A tryptophan on a helix of the target, bacterial S-adenosylmethionine decarboxylase proenzyme, lay at the centre of this binding site, between charged helical residues and a neighbouring strand. A 76-residue minibinder covered the site with its first and fourth helices. All structures and changes in binding were computed predictions, and none was checked by experiment.

Target sequence: MESESGKLNALLDLVLIDLYECDRERLVDAELIRQGMLEAAELMGAEVIGDSFHTFEPWGVSGTVTIAESHLAVHTWPEYNFAAVTFETCGRHMNHEKAWAHLIRFFRAKKPKVSHQKRGFMELANIEFACKQEVG

Starting binder sequence: GEDERETLDQIHLIAFAYLALEAGEKEALELRAAFEKNKADPRRAIQAMIAIAEKYLGDKDRYLADYLRDQLENFQ

Here is the predicted structure of the unmutated complex.
Amino acid sequence: MESESGKLNALLDLVLIDLYECDRERLVDAELIRQGMLEAAELMGAEVIGDSFHTFEPWGVSGTVTIAESHLAVHTWPEYNFAAVTFETCGRHMNHEKAWAHLIRFFRAKKPKVSHQKRGFMELANIEFACKQEVG
Amino acid sequence: GEDERETLDQIHLIAFAYLALEAGEKEALELRAAFEKNKADPRRAIQAMIAIAEKYLGDKDRYLADYLRDQLENFQ
């Protein structure tokens, strides 16, 4: 809990969610995965701008959800029963925890791992321009 | 071998978030209190969290308790 007292803030907050030992059937259907990712965005309180999801050959899904604060991304490997999910946000207070807990349940991952990384550390004076939350 | 504290903190983070989603914030805070009371002993901390998960989720959602039981294998 190192930066609560600090005035130095990151421009971006990455949450990396590795979902091991998923149910394979949850990893193959792009439309179902799209819906699960959109639900995660809602739980974060994010304003969704759009999304794009694709099925790989021979299988697996890759997709993104564009939100006002940045992006959510997913890539699945059904052959390994694995999904990788990334939340990238601009460091505003957002409830990431409910969102990735939802995805843990959605994918039925038995061995989830969650890690965080912060990027773009800046002095407080520069922060006012770091995050645009308006949508056109 | 690994840093047991970091592993235990990850387990607590996942458990707290899951319980907050499936049961509610008040229930998740109870889980956190049980964790904090016992965290000097990782196995006791995990067992305390299992008890809270069973209390609030029971048979209708066994995921969290099963996840926590599996994590006991990481600690002696």

Each mutant was made from the running best, initially the starting binder.

## Leu13His and Leu21Val

On binder helix 1, Leu13 lay against target Glu97 and Trp100, and Leu21 against target Leu43, Lys98, Ala101 and His102. With Leu13His and Leu21Val together, predicted affinity was far lower. No reliable pose emerged, and neither mutation could be blamed individually.

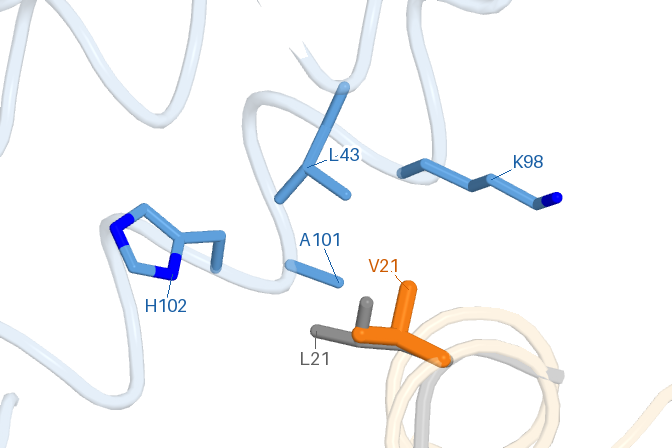
Leu21Val, with the old side chain gray, the new one orange, and target Leu43, Lys98, Ala101 and His102 blue. Throughout, dashed lines are the polar contacts of just the one model drawn; only those that persist from model to model count as bonds in the text.

## Asp61Gln and Asp70Tyr

Asp61Gln changed a loop residue that grazed target Arg105, while Asp70Tyr replaced a helix 4 residue salt-bridged to target Lys111. The mutant scored below the running best and could not be placed confidently. Removing two acids near basic target residues may have weakened their attraction.

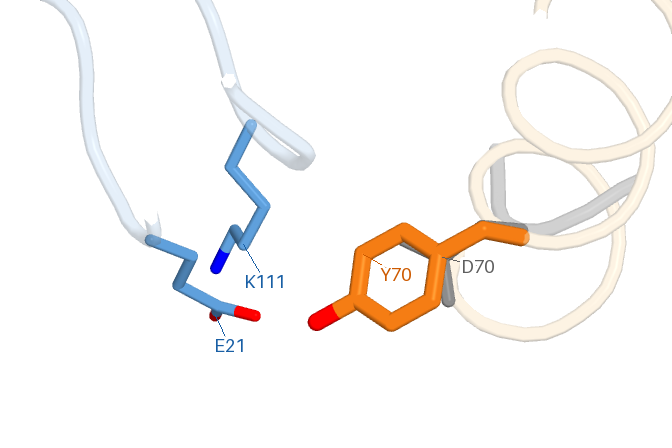
Asp70Tyr beside target Glu21 and Lys111.

## Leu13Lys

Leu13Lys put a positive charge where leucine had touched target Glu97 and Trp100. Predicted affinity was lower, and the pose was uncertain. Any attraction to Glu97 apparently failed to make up for leucine's packing.

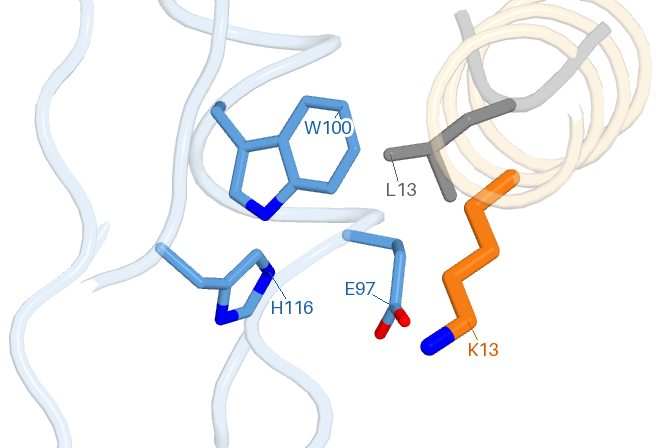
Leu13Lys near target Glu97, Trp100 and His116.

## Leu21Gly

Leu21Gly removed the side chain nestled among target Leu43, Lys98, Ala101 and His102. This mutant scored far below the running best, without a dependable pose. Glycine probably left the patch unfilled and made the helix less stable.

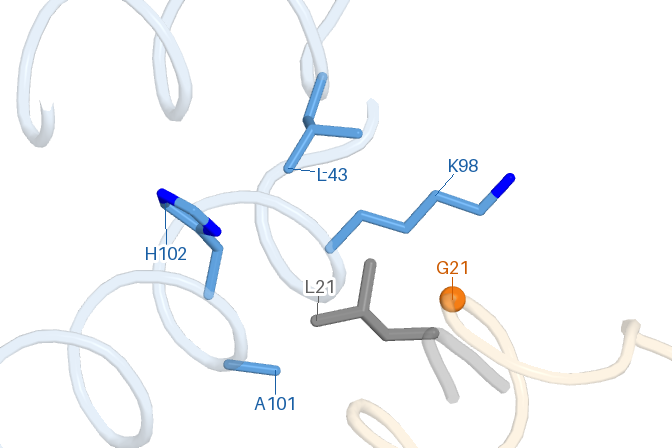
Leu21Gly facing target Leu43, Lys98, Ala101 and His102.

## Ile14Lys

Ile14Lys altered a helix 1 residue that rested on target Trp100, Pro112 and Val114. Predicted affinity was much lower. No trustworthy complex was modelled, but burying a charge among these nonpolar groups would probably be costly.

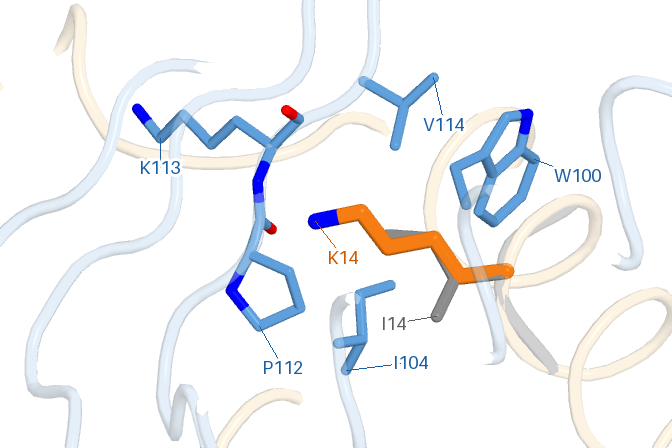
Ile14Lys, laid onto the earlier pose, with target Trp100, Ile104, Pro112, Lys113 and Val114.

## Arg32Lys

Binder Arg32, on helix 2, had no lasting contact with the target. Arg32Lys scored about level with the running best and was not kept. Lysine made no steady contact either, which likely explains the indifference, although binder Leu21 lost touch with target Leu43.

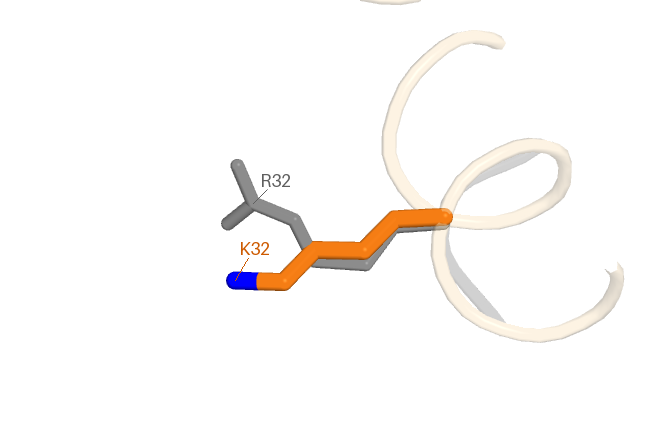
Arg32Lys, with no target residue close enough to draw.

## Tyr63Asn

On helix 4, binder Tyr63 leaned on target Ile104 and hydrogen-bonded to the backbone of target Ala109. Tyr63Asn lowered predicted affinity and left the pose in doubt. The small, polar asparagine probably could not replace the ring's packing.

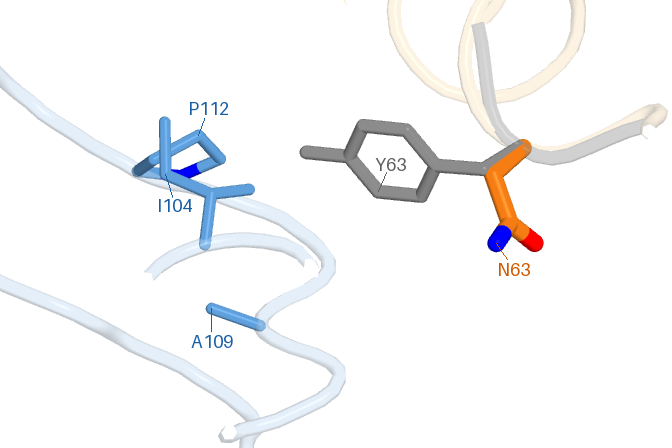
Tyr63Asn with target Ile104, Ala109 and Pro112.

## Glu22Val

Glu22Val replaced a helix 1 glutamate that lay against target Arg105 and formed a salt bridge with it. The mutant scored far above the running best and took its place. Valine still touched Arg105, without the bridge. Exposed salt bridges often gain little over hydration, and a compact nonpolar group may have suited arginine's carbon chain, though the contacts did not explain so large a gain.

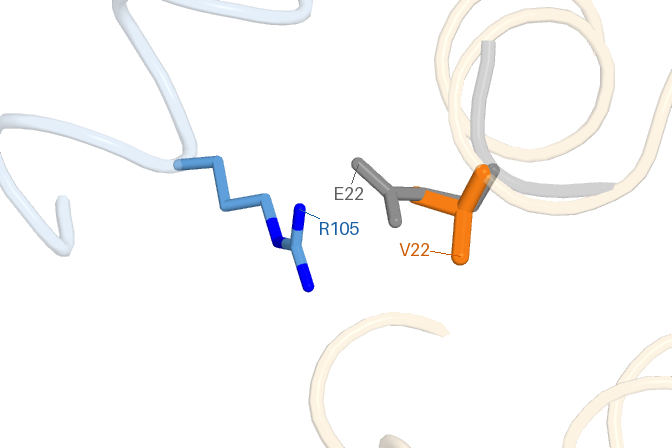
Glu22Val against target Arg105.

## Gln10Asn and Arg62Lys

Gln10Asn shortened a helix 1 residue that touched target Val114 and hydrogen-bonded to its backbone. It came with Arg62Lys, at a helix 4 position lacking steady target contact. Predicted affinity was lower. Binder Asn10 only brushed Val114, Lys62 stayed clear of the target, and binder Ile14 lost contact with target Trp100. Shorter reach at position 10 was a plausible cause, but was not isolated.

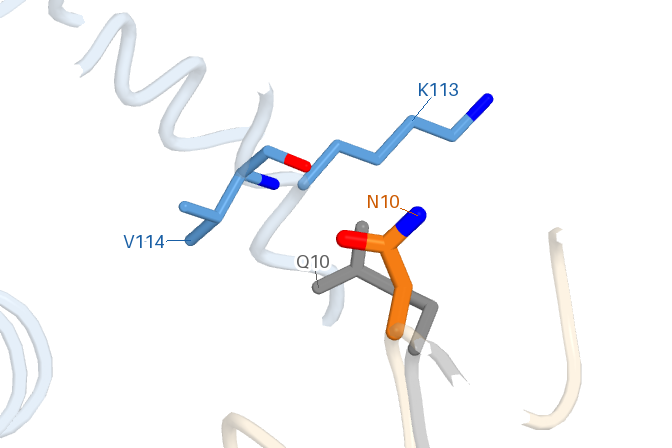
Gln10Asn beside target Lys113 and Val114.

## Gln10Asn and Ala65Ser

Gln10Asn again changed the partner of target Val114, now alongside Ala65Ser, off the interface on helix 4. The pair scored far below the running best. Binder Asn10 kept both hydrogen bond and packing, and Ser65 made no steady target contact. Both Asn10 mutants lost the contact between binder Ile14 and target Trp100, suggesting a shifted helix, although serine may have added its own cost.

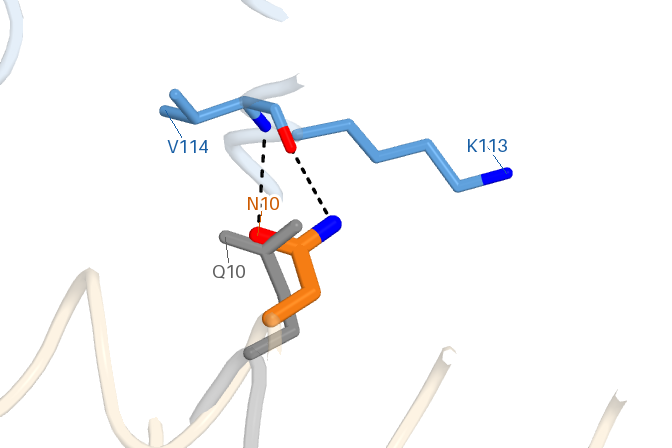
Gln10Asn with target Lys113 and Val114.

## Leu13Glu and Asp61Tyr

In the running best, Leu13 touched target Trp100, and Asp61 now formed a salt bridge with target Arg105. Combining Leu13Glu with Asp61Tyr gave far lower predicted affinity and no reliable pose. Loss of the bridge, added bulk in the loop or the new charge could each have contributed.

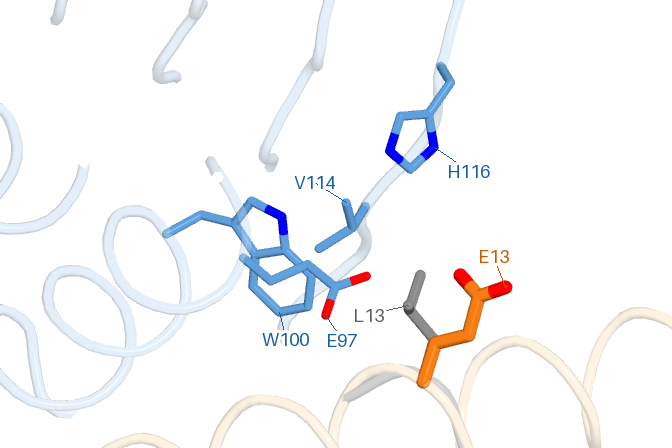
Leu13Glu, laid onto the earlier pose, with target Glu97, Trp100, Val114 and His116.

## Asp70Asn

Asp70Asn neutralised a residue that by now only grazed target Lys111. Predicted affinity was essentially unchanged, and the mutation was not carried forward. Asparagine made no lasting contact, suggesting that this charge had contributed little.

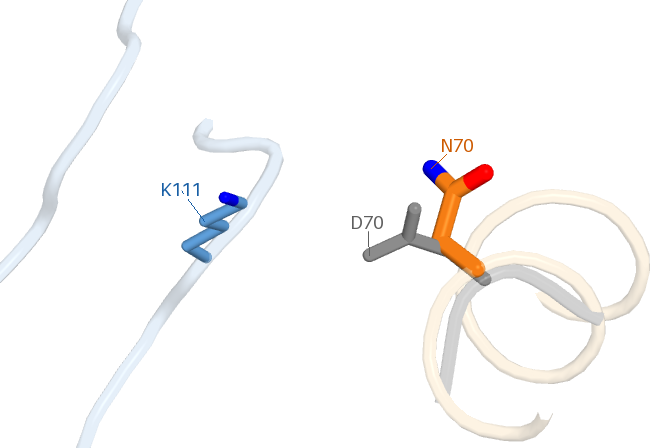
Asp70Asn near target Lys111.

## Gln10Met and Val22Tyr

Gln10Met removed the amide bonded to the backbone of target Val114, and Val22Tyr enlarged the residue against target Arg105. This mutant scored far below the running best. Its placement was uncertain, so a lost hydrogen bond and crowding by tyrosine both remained possible causes.

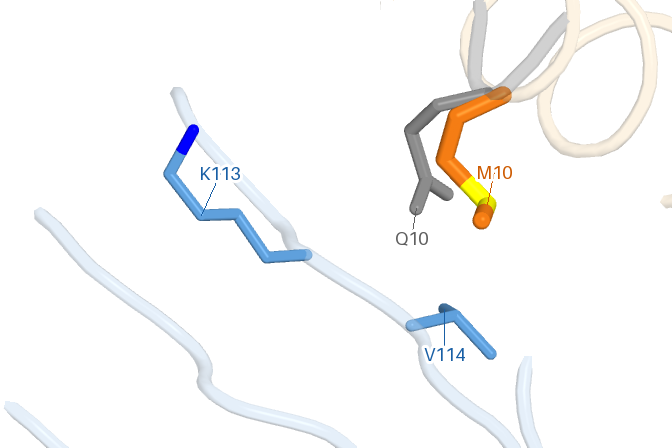
Gln10Met, laid onto the earlier pose, with target Lys113 and Val114.

## Leu21His

Leu21His put a polar ring where leucine met target Ala101 and His102. Predicted affinity was much lower, with no convincing pose. Histidine probably matched neither the shape nor the nonpolar character of leucine.

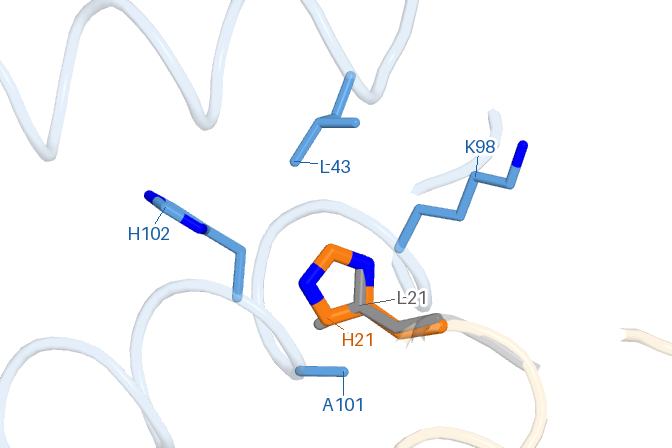
Leu21His among target Leu43, Lys98, Ala101 and His102.

## Leu21Glu

Leu21Glu brought an acid to the same contact with target Ala101 and His102. It scored far below the running best and could not be positioned reliably. Despite target Lys98 nearby, this patch seemed to favor hydrophobic packing over charge pairing.

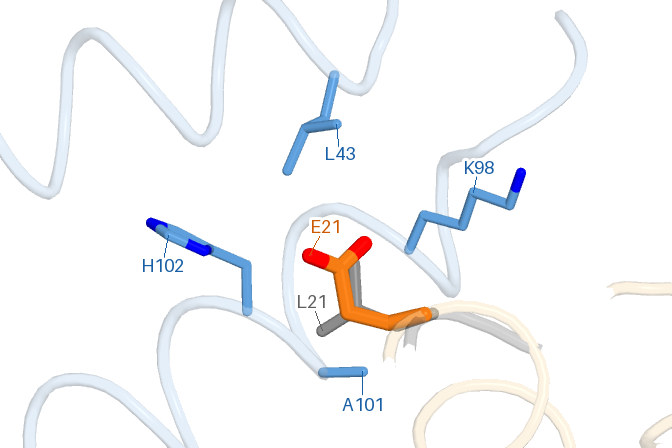
Leu21Glu among target Leu43, Lys98, Ala101 and His102.

## Leu13Glu and Tyr18Gln

Leu13Glu and Tyr18Gln changed helix 1 residues that rested on target Trp100 and Arg105, respectively. Predicted affinity was higher, and this mutant became the running best.

Binder Glu13 kept the Trp100 contact and both touched and hydrogen-bonded to target His116, despite lying near the like charge of target Glu97. Binder Gln18 lay against target Ala101 and Arg105, hydrogen-bonding to Arg105 and the Ala101 backbone. Binder Tyr63 also gained contact with Arg105. The new hydrogen bonds probably outweighed the repulsion. Neither mutation was tested alone, and the opposite outcome with Asp61Tyr showed how much the partner of Leu13Glu mattered.

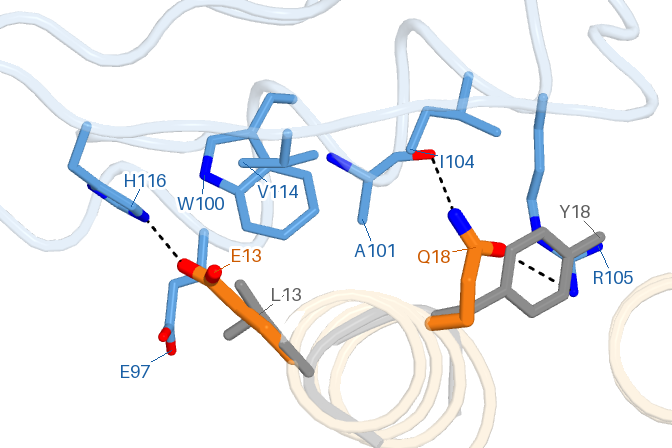
Leu13Glu and Tyr18Gln with target residues including Glu97, Trp100, Ala101, Arg105 and His116.

## Tyr63Phe

Binder Tyr63 now touched target Ile104 and Arg105 and bonded to the backbone of target Ala109. Tyr63Phe, which removed its hydroxyl, scored about the same as the running best and was not kept. Phenylalanine lost the hydrogen bond, retained the packing and reached target Arg108, while binder Leu21 regained target Leu43. The ring appeared to matter more than the hydroxyl.

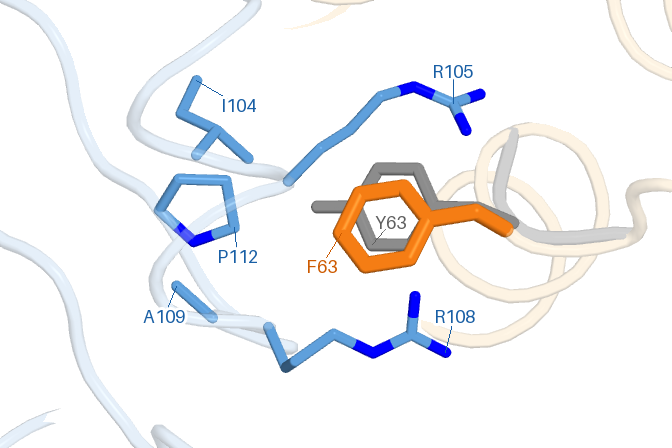
Tyr63Phe with target Ile104, Arg105, Arg108, Ala109 and Pro112.

## Ala17Val

Ala17Val enlarged a helix 1 residue lying against target Glu97 and Trp100. Predicted affinity was far lower, even though valine kept both contacts and added target Ala101. Its branched side chain may have crowded a tight space, and valine also favors helices less than alanine does.

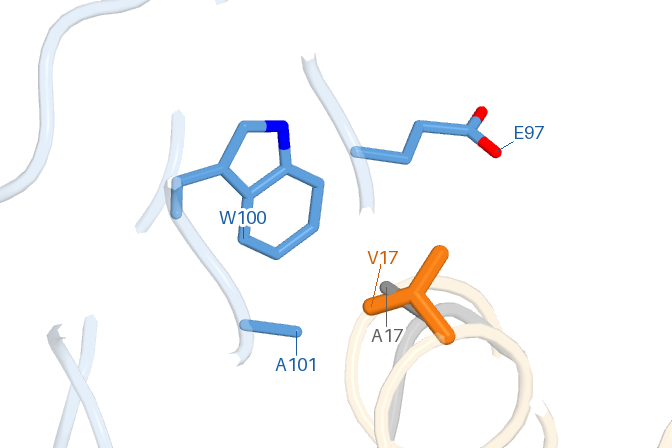
Ala17Val against target Glu97, Trp100 and Ala101.

## Ala17Phe and Tyr63Val

Ala17Phe put a ring against target Glu97 and Trp100, while Tyr63Val removed the one contacting target Ile104, Arg105 and Ala109. The mutant scored far below the running best. Binder Phe17 kept alanine's partners, but binder Val63 retained only Arg105. Binder Glu13 lost target His116, and binder Gln18 lost its bond to target Ala101, although binder Leu21 regained target Leu43. Bulk at position 17 may have displaced the helix, but either mutation could have caused the drop.

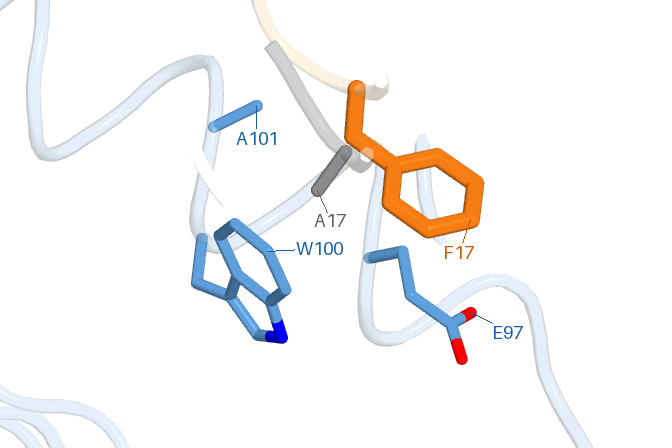
Ala17Phe against target Glu97, Trp100 and Ala101.

## The resulting design

The overall best carried Leu13Glu, Tyr18Gln and Glu22Val. Its predicted affinity was far higher than that of the starting binder, and its interface was modelled with confidence.

Final binder sequence: GEDERETLDQIHEIAFAQLALVAGEKEALELRAAFEKNKADPRRAIQAMIAIAEKYLGDKDRYLADYLRDQLENFQ

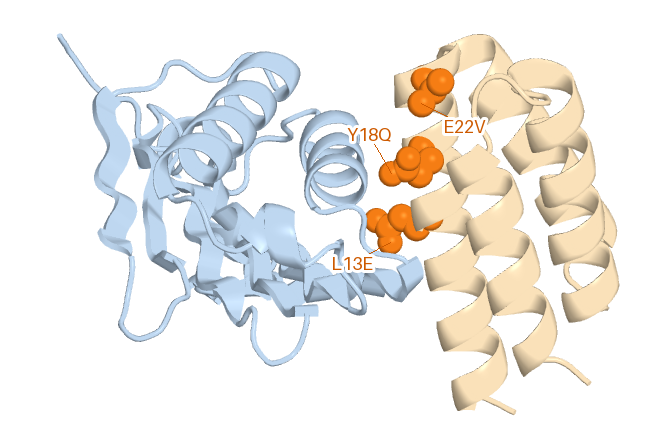
The final complex, with the target pale blue, the binder pale orange and the side chains changed from the start as orange spheres.

## What this target wants

The predictions favored a close-fitting nonpolar face on binder helix 1: isoleucine at 14 against target Trp100, Pro112 and Val114, a small alanine at 17 against Trp100, and leucine at 21 against target Ala101 and His102. Around that face, they favored glutamine at 10 beside target Val114, a compact valine at 22 on target Arg105, and the pairing of glutamate at 13 with glutamine at 18 for hydrogen bonds to target His116, Ala101 and Arg105.

On binder helix 4, they favored an aromatic ring at 63 over target Ile104. Aspartate at binder position 61 may also have helped by pairing with target Arg105, whereas the charge at 70 seemed dispensable. The changes to avoid in the binder, by these predictions, were lysine at 13 or 14, extra bulk at 17, a tiny or polar residue at 21, and loss of the ring at 63.